The target is bacterial (4S)-4-hydroxy-5-phosphonooxypentane-2,3-dione isomerase.

Target sequence: MIVTLAFLDIKPESIDDFIAASRANAEASRQEPGVTRFDLTRQLDVPTNFTLVEEYQDVDAVEAHRTTDHYLTWKAAVEPMQATPRHSHRYEIL

Starting nanobody, numbered sequentially along the chain: EVQLLESGGGEVQPGGSLRLSCAASGFTLRFFAMSWYRQAPGKQREWVSTILGSGNTEYAESVKGRFTISRDNAKNTLYLQMSSLRAEDTAVYYCAKISFAPKNLPNSKPSYWGQGTLVTVKP

Predicted complex (target, then binder):
Amino acid sequence: MIVTLAFLDIKPESIDDFIAASRANAEASRQEPGVTRFDLTRQLDVPTNFTLVEEYQDVDAVEAHRTTDHYLTWKAAVEPMQATPRHSHRYEIL
Amino acid sequence: EVQLLESGGGEVQPGGSLRLSCAASGFTLRFFAMSWYRQAPGKQREWVSTILGSGNTEYAESVKGRFTISRDNAKNTLYLQMSSLRAEDTAVYYCAKISFAPKNLPNSKPSYWGQGTLVTVKP
């Protein structure tokens, strides 16, 4: 099991569009055979900050996700909405 | 609730044209791969065309150069422009939402279907 946390800081004017794009990406991602969790979350005390909580069976599932139409569509849509470059880290579950 | 409603089917002479529409509700169409399928009498449902979220399009060989898939994101509507129609194009045409589009299209499986619209090409 691999967990990926992706951290995004979104321009205030883009929040509604970001949520719409990211909900669509999450819905499609949950249909991938190697994806066990895919949640859009918003930081409660900084509502322009979001975290994608993603869980995969293995590294091959992580790489397969990055080739999907819904991921590439999401990436292209949200990059201009980001106030700063997003970053992500991969974790193993202990 | 996801809904897909096809329209624009009808009778047409060989060589004629029709434009099919699919009004989508319950989701934002532009973020998903969308497809047209068709089913002729006595045959299995077959893939016709896909438009990806990126806007890239793919076509079955049997319709390539005659059919054009497109979308209007403001109207949340998918289209299929059909031209140079042949008797073999007679079928019920279905709009489909693709839940997951891997790199190898058209292997993607639809998650939702419309009710279909009949296209009949008369002799």

All structures and binding outcomes here come from computational prediction, not measurement.

## Design 1: F31V

Binder Phe31, in CDR1, rests on the target's helical Ala20, Ala21 and Ala24. With valine in its place, predicted affinity decreases sharply, and no reliable binding pose emerges. Alanines offer little protruding surface, so valine is probably too short to reach and cover them.

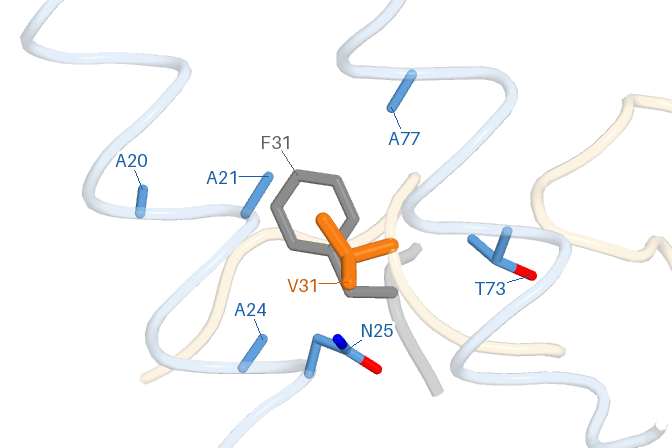
F31V, with the old side chain gray, the new one orange, and target residues including Ala20, Ala21 and Ala24 blue. Each close-up shows one of several predicted models, with close polar atoms joined by dashes; the discussion ignores those that don't recur across predictions.

## Design 2: S54R

Binder Ser54, in CDR2, makes a backbone hydrogen bond to target Thr73. Predicted affinity increases with arginine, and S54R enters the parent sequence. Backbone bonding now extends to target Asp69, and a positive side chain plausibly suits that acidic neighbor.

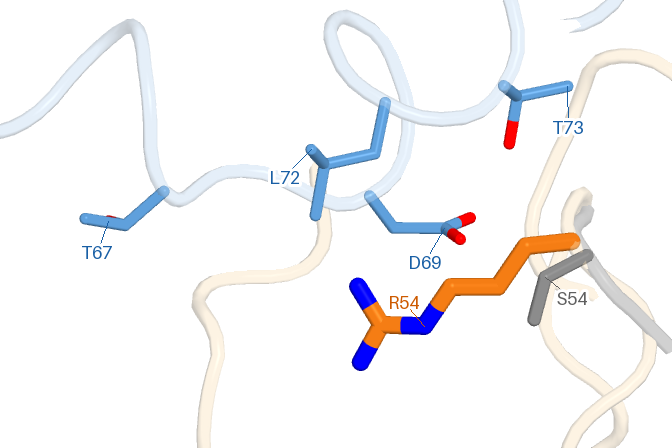
S54R beside target Asp69, Leu72 and Thr73.

## Design 3: F31Y

This swap adds a hydroxyl to binder Phe31, the ring lying over the target's alanine patch. Predicted affinity is far lower. The nanobody cannot be placed with confidence, perhaps because the nonpolar patch leaves the hydroxyl without room or a bonding partner.

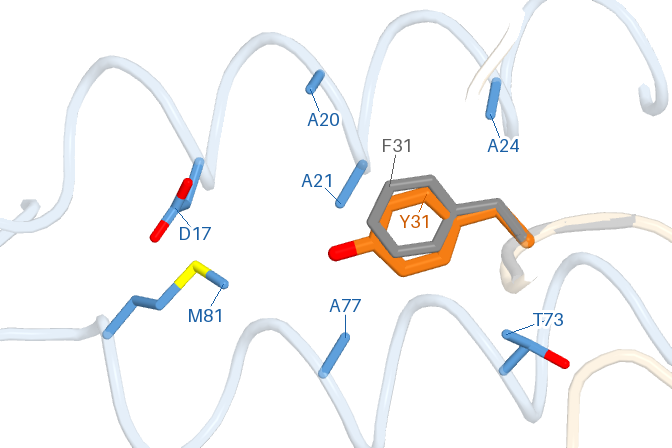
F31Y overlaid on the parent pose, near target Ala20, Ala21, Ala24 and Ala77.

## Design 4: A33Y/K103H

Binder Ala33 in CDR1 only grazes target Asp69, as binder Lys103 in CDR3 does target Thr67. Swapping both lowers predicted affinity greatly. No dependable complex is predicted. Tyrosine may crowd the interface, but the effects of the two swaps cannot be separated.

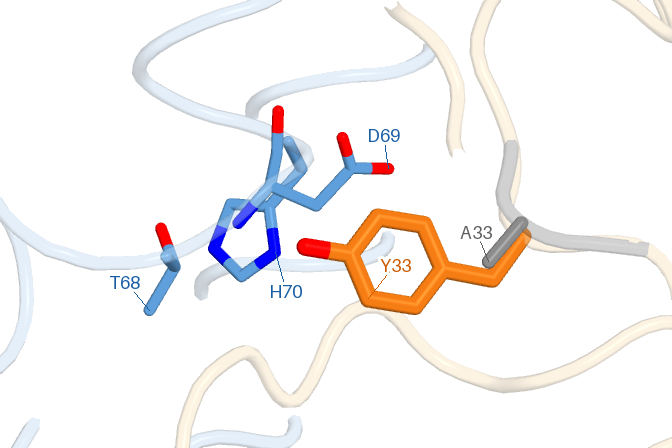
A33Y overlaid on the parent pose, near target Thr68, Asp69 and His70.

## Design 5: S111D

Aspartate replaces binder Ser111, a CDR3 residue with no consistent target contact. Predicted affinity decreases, so the parent sequence keeps serine. The aspartate does hydrogen-bond to target Gln31, which leaves the loss unexplained by the contacts.

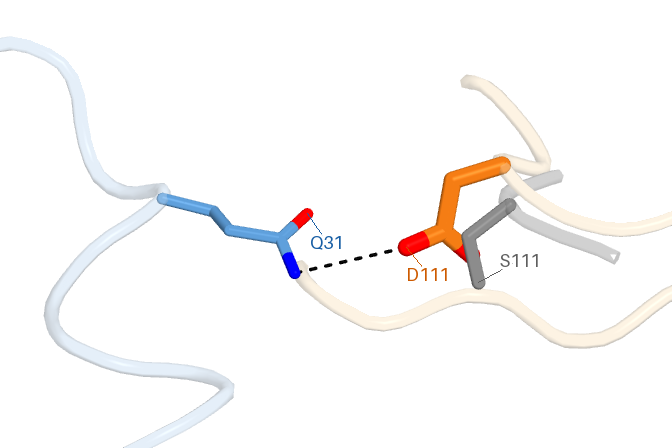
S111D beside target Gln31.

## Design 6: F32Y/S99G

Binder Phe32 in CDR1 lies against target Ala24 and Glu27, while binder Ser99 in CDR3 brushes target Ala28 and Gln31. Predicted affinity is much higher with the pair, and both swaps join the parent sequence.

Tyr32 stays on target Ala24 and hydrogen-bonds to Glu27, whereas Gly99 remains marginal. Elsewhere, binder Arg54 settles against target Asp69, and binder Ala101 loses its backbone bond to that residue. A hydroxyl paired with a carboxylate is a plausible source of the gain, though glycine may contribute.

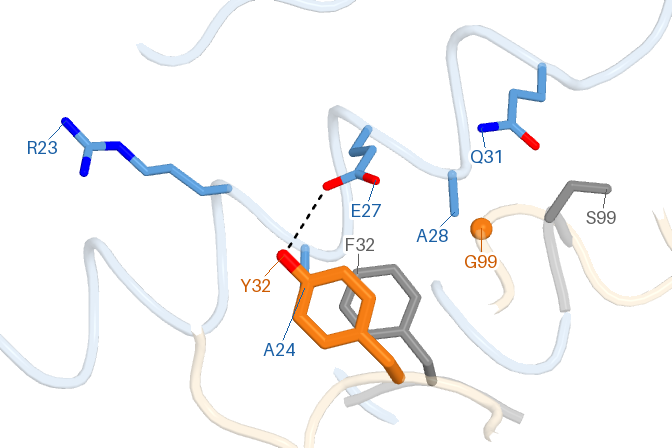
F32Y/S99G near target Ala24, Glu27, Ala28 and Gln31.

## Design 7: F31L

Binder Phe31, now touching target Ala20, Ala21 and Ala77, becomes leucine. A large decrease in predicted affinity follows, with no trustworthy pose. Given the valine and tyrosine results, the patch seems to need a side chain that is both flat and nonpolar.

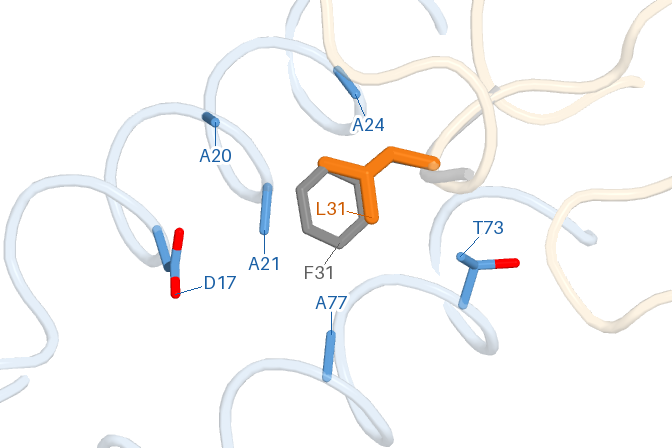
F31L overlaid on the parent pose, near target Ala20, Ala21, Ala24 and Ala77.

## Design 8: Y32R

Binder Tyr32 sits on target Ala24 and hydrogen-bonds to Glu27. With arginine there, predicted affinity is far lower and the binding mode becomes uncertain. Arginine could in principle pair with the glutamate, but a flexible charged chain probably cannot reproduce the ring's fit against the helix.

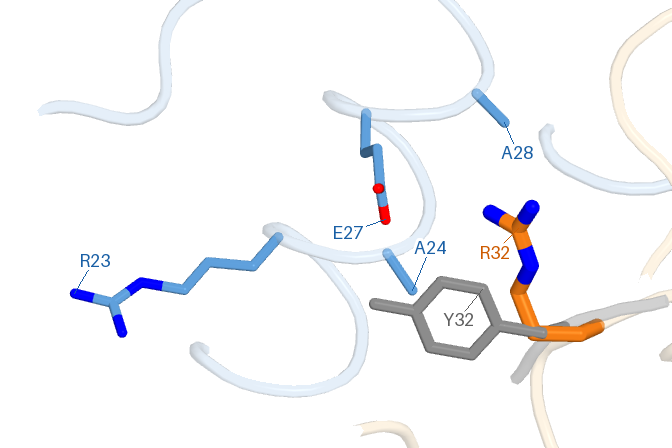
Y32R near target Arg23, Ala24 and Glu27.

## Design 9: S111D

In the current parent sequence, binder Ser111 lightly touches target Glu27. With aspartate, predicted affinity increases, and the swap is kept. Asp111 hydrogen-bonds to target Gln31, while binder Phe100 loses its packing against target Pro33.

The same bond formed in design 5 with the opposite outcome. The value of this swap therefore seems to depend on F32Y/S99G, which may alter how CDR3 sits.

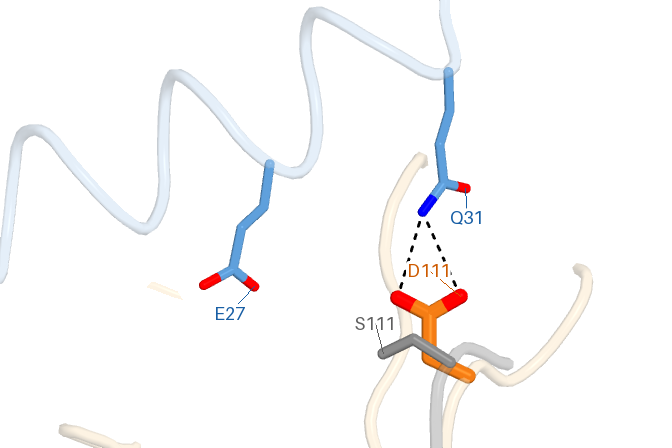
S111D near target Glu27 and Gln31.

## Design 10: F100T

Binder Phe100, in CDR3, nestles among target Gln31, Glu32 and His70 and makes a backbone hydrogen bond to Gln31. Threonine lowers predicted affinity steeply. It merely skims those residues, suggesting that it leaves the site underfilled. Binder Ala101 regains its backbone bond to target Asp69, but binder Tyr32 loses packing with target Glu27, and binder Asp111 comes close to that like charge.

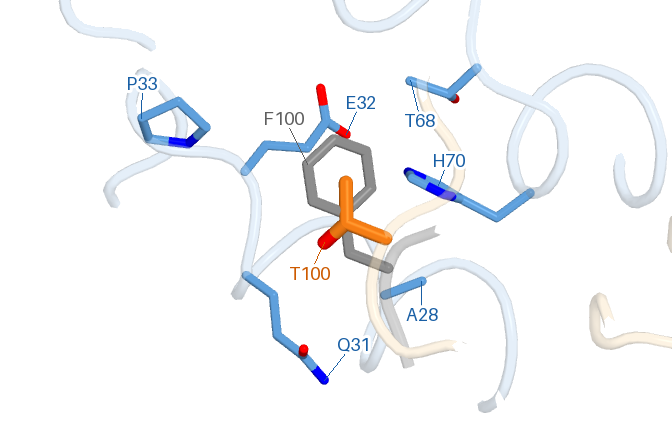
F100T near target Ala28, Gln31, Glu32 and His70.

## Design 11: F100L

Leucine replaces binder Phe100 in its site by target Gln31, Glu32 and His70. Predicted affinity is much lower, and no convincing pose is found. Hydrophobicity alone appears insufficient, and a branched side chain may fit poorly where the ring lay.

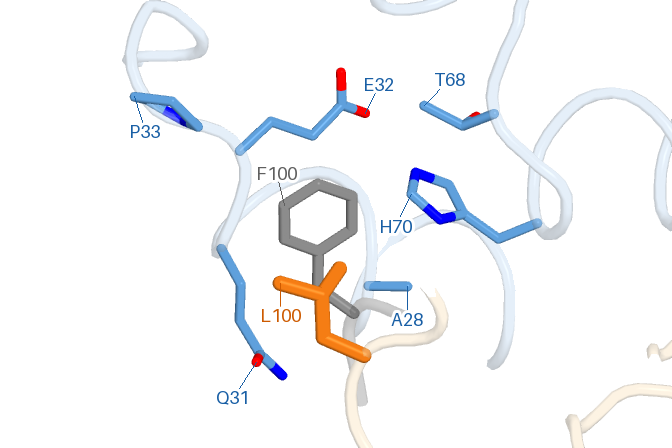
F100L near target Gln31, Glu32, Pro33 and His70.

## Design 12: Y32G

Binder Tyr32, which contacts target Ala24 and Glu27 and hydrogen-bonds to the latter, becomes glycine. Predicted affinity decreases greatly. Gly32 has only a faint contact with target Asp69. Binder Phe100 gains contact with target Ala28 but loses its bond to Gln31, and binder Ala101 bonds to target Asp69 again. These adjustments apparently cannot replace the ring and its hydroxyl.

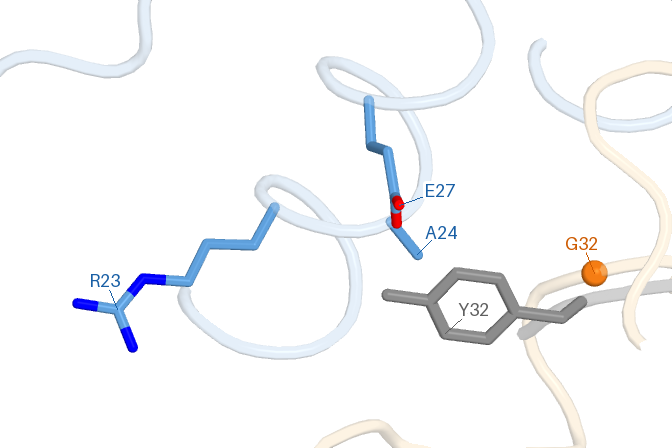
Y32G near target Arg23, Ala24 and Glu27.

## Design 13: Y32I/F100Y

This design changes binder Tyr32, on target Ala24 and Glu27, together with binder Phe100, on target Gln31, Glu32 and His70. Predicted affinity is lower than for the parent sequence.

Ile32 retains only target Ala24. Tyr100 spreads onto target Ala28 and Pro33 but lacks the backbone bond to Gln31. Binder Ala101 and Lys103 gain contacts, while Arg54 loses packing with target Asp69. Losing the Glu27 hydrogen bond may outweigh the gains, although neither swap is isolated.

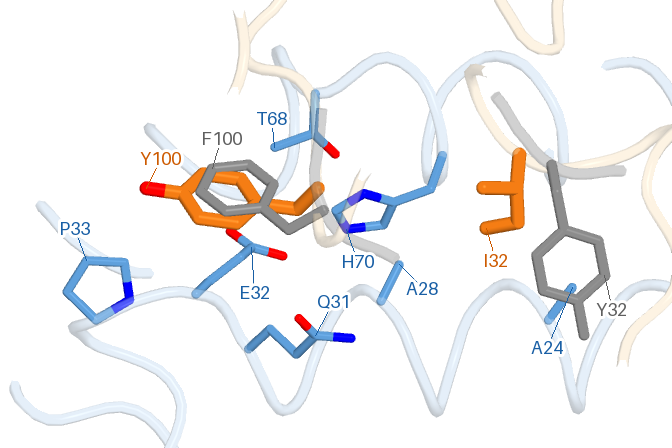
Y32I/F100Y near target Ala24, Gln31, Pro33 and His70.

## Design 14: R54T/G99I

Binder Arg54 has backbone hydrogen bonds to target Asp69 and Thr73, leans on Asp69 and Leu72, and forms a salt bridge with Asp69. Binder Gly99 scarcely reaches target Ala28 and Gln31. Predicted affinity increases, and both swaps are carried forward.

Thr54 preserves the backbone bonds and the Leu72 contact, with a hydrogen bond to Asp69 replacing the salt bridge. Ile99 lies against target Glu27 and Ala28. Binder Phe100 also reaches Ala28, and binder Asn104 now bonds to the backbone of target Thr67 and touches Thr68. Target Glu27 loses its salt bridge with binder Lys97 and its packing with Tyr32, and Phe100 loses its bond to target Gln31. A closer overall fit probably outweighs these losses, but the credit belongs to the pair.

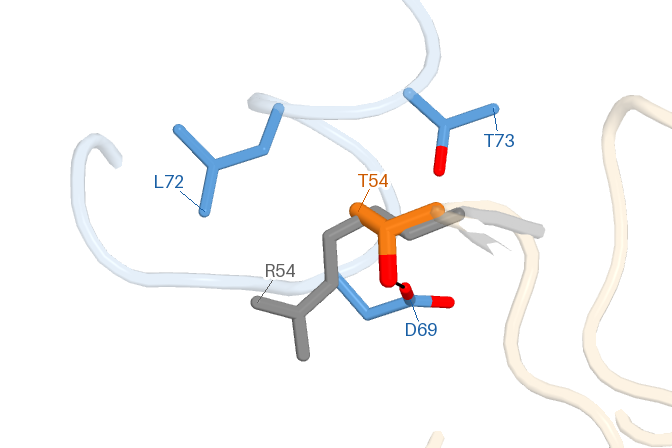
R54T beside target Asp69, Leu72 and Thr73.

## Design 15: F100Q

Binder Phe100 now contacts target Ala28, Gln31, Glu32 and His70. Predicted affinity is lower with glutamine, which keeps all of these except Glu32. Binder Ile99 picks up target Gln31, but binder Asn104 loses contacts along target Thr67 to Asp69. The ring may help hold the rest of CDR3 in position.

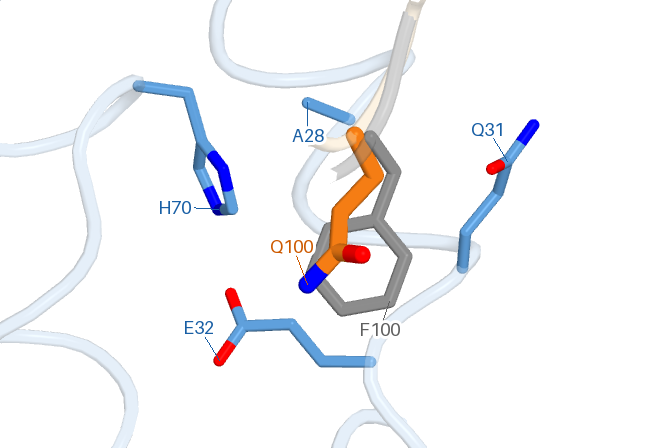
F100Q near target Ala28, Gln31, Glu32 and His70.

## Design 16: F31L/F100N

Binder Phe31 covers target Ala20, Ala21, Ala24 and Ala77, while binder Phe100 occupies its site beside target His70. Replacing both rings makes predicted affinity far lower. Leu31 holds only target Ala21 and Ala24, Asn100 holds only target Ala28 and Gln31, and binder Asn104 loses its bonds to the target backbone. Reduced coverage at both sites likely contributes.

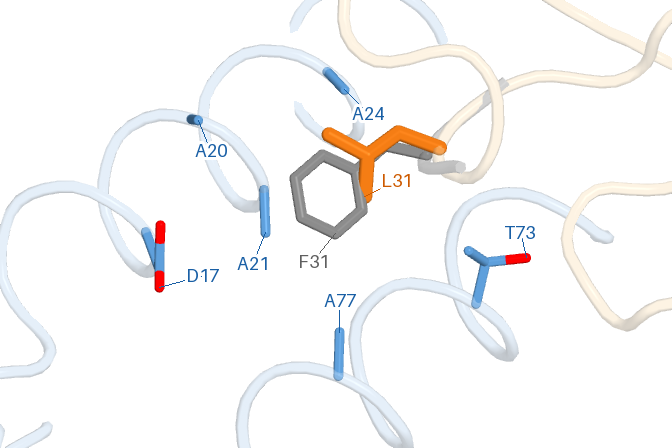
F31L near target Ala20, Ala21, Ala24 and Ala77.

## Design 17: R30V/F100Y

Binder Arg30, in CDR1, has glancing contacts with target Thr73, Ala77 and Met81, and binder Phe100 meets target Ala28, Gln31, Glu32 and His70. Predicted affinity decreases with these swaps.

Val30 just grazes target Thr73, while Tyr100 keeps the ring's contacts and adds target Pro33. Binder Phe31 loses target Ala77, however, and binder Asn104 loses its bond to target Thr67 and its packing with Thr68. Either swap could be shifting its neighbors.

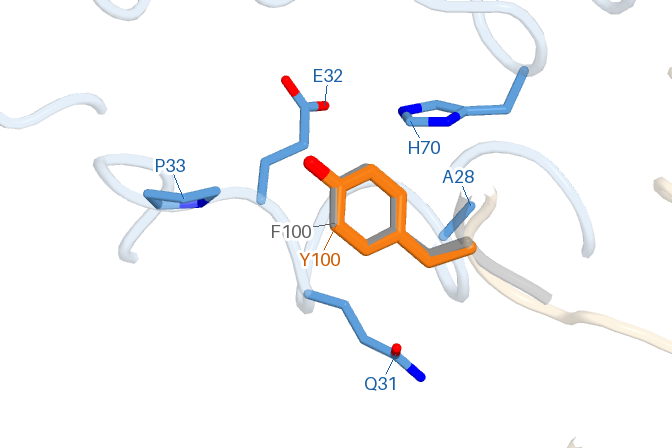
F100Y near target Ala28, Gln31, Glu32, Pro33 and His70.

## What the predictions favor

Design 14 is the best overall. It carries F32Y/S54T/S99I/S111D relative to the start, and its predicted affinity is far higher, with a confidently modelled interface.

Final sequence: EVQLLESGGGEVQPGGSLRLSCAASGFTLRFYAMSWYRQAPGKQREWVSTILGTGNTEYAESVKGRFTISRDNAKNTLYLQMSSLRAEDTAVYYCAKIIFAPKNLPNSKPDYWGQGTLVTVKP

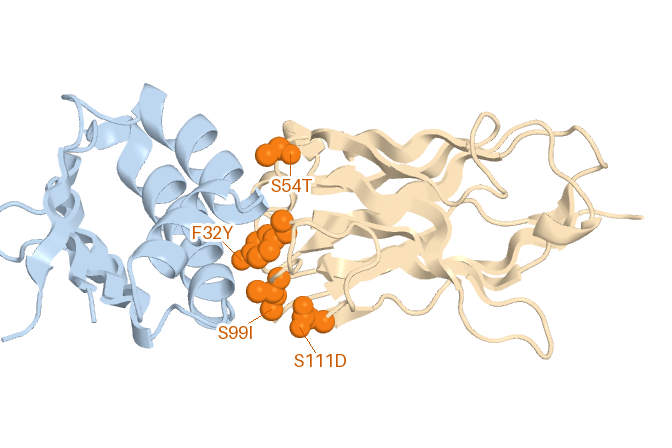
The final complex, with the target pale blue, the binder pale orange, and side chains that differ from the start as orange spheres.

The predictions favor aromatic anchors at binder positions 31, 32 and 100. Phenylalanine at 31 covers the target's alanine patch, tyrosine at 32 rests on target Ala24 while bonding to Glu27, and phenylalanine at 100 fills the site among target Ala28, Gln31, Glu32 and His70.

Around these anchors, binder residues 52 to 54 and Asn104 engage target Asp69 and its neighbors, largely through hydrogen bonds involving backbone. A small polar threonine at 54 is favored together with a nonpolar isoleucine at 99. Aspartate at 111 helps only in the background tested after F32Y/S99G.

The swaps to avoid are nonaromatic replacements of any anchor and an added hydroxyl at 31. Tyrosine at 100 and A33Y/K103H also look unfavorable, although that evidence comes only from paired swaps.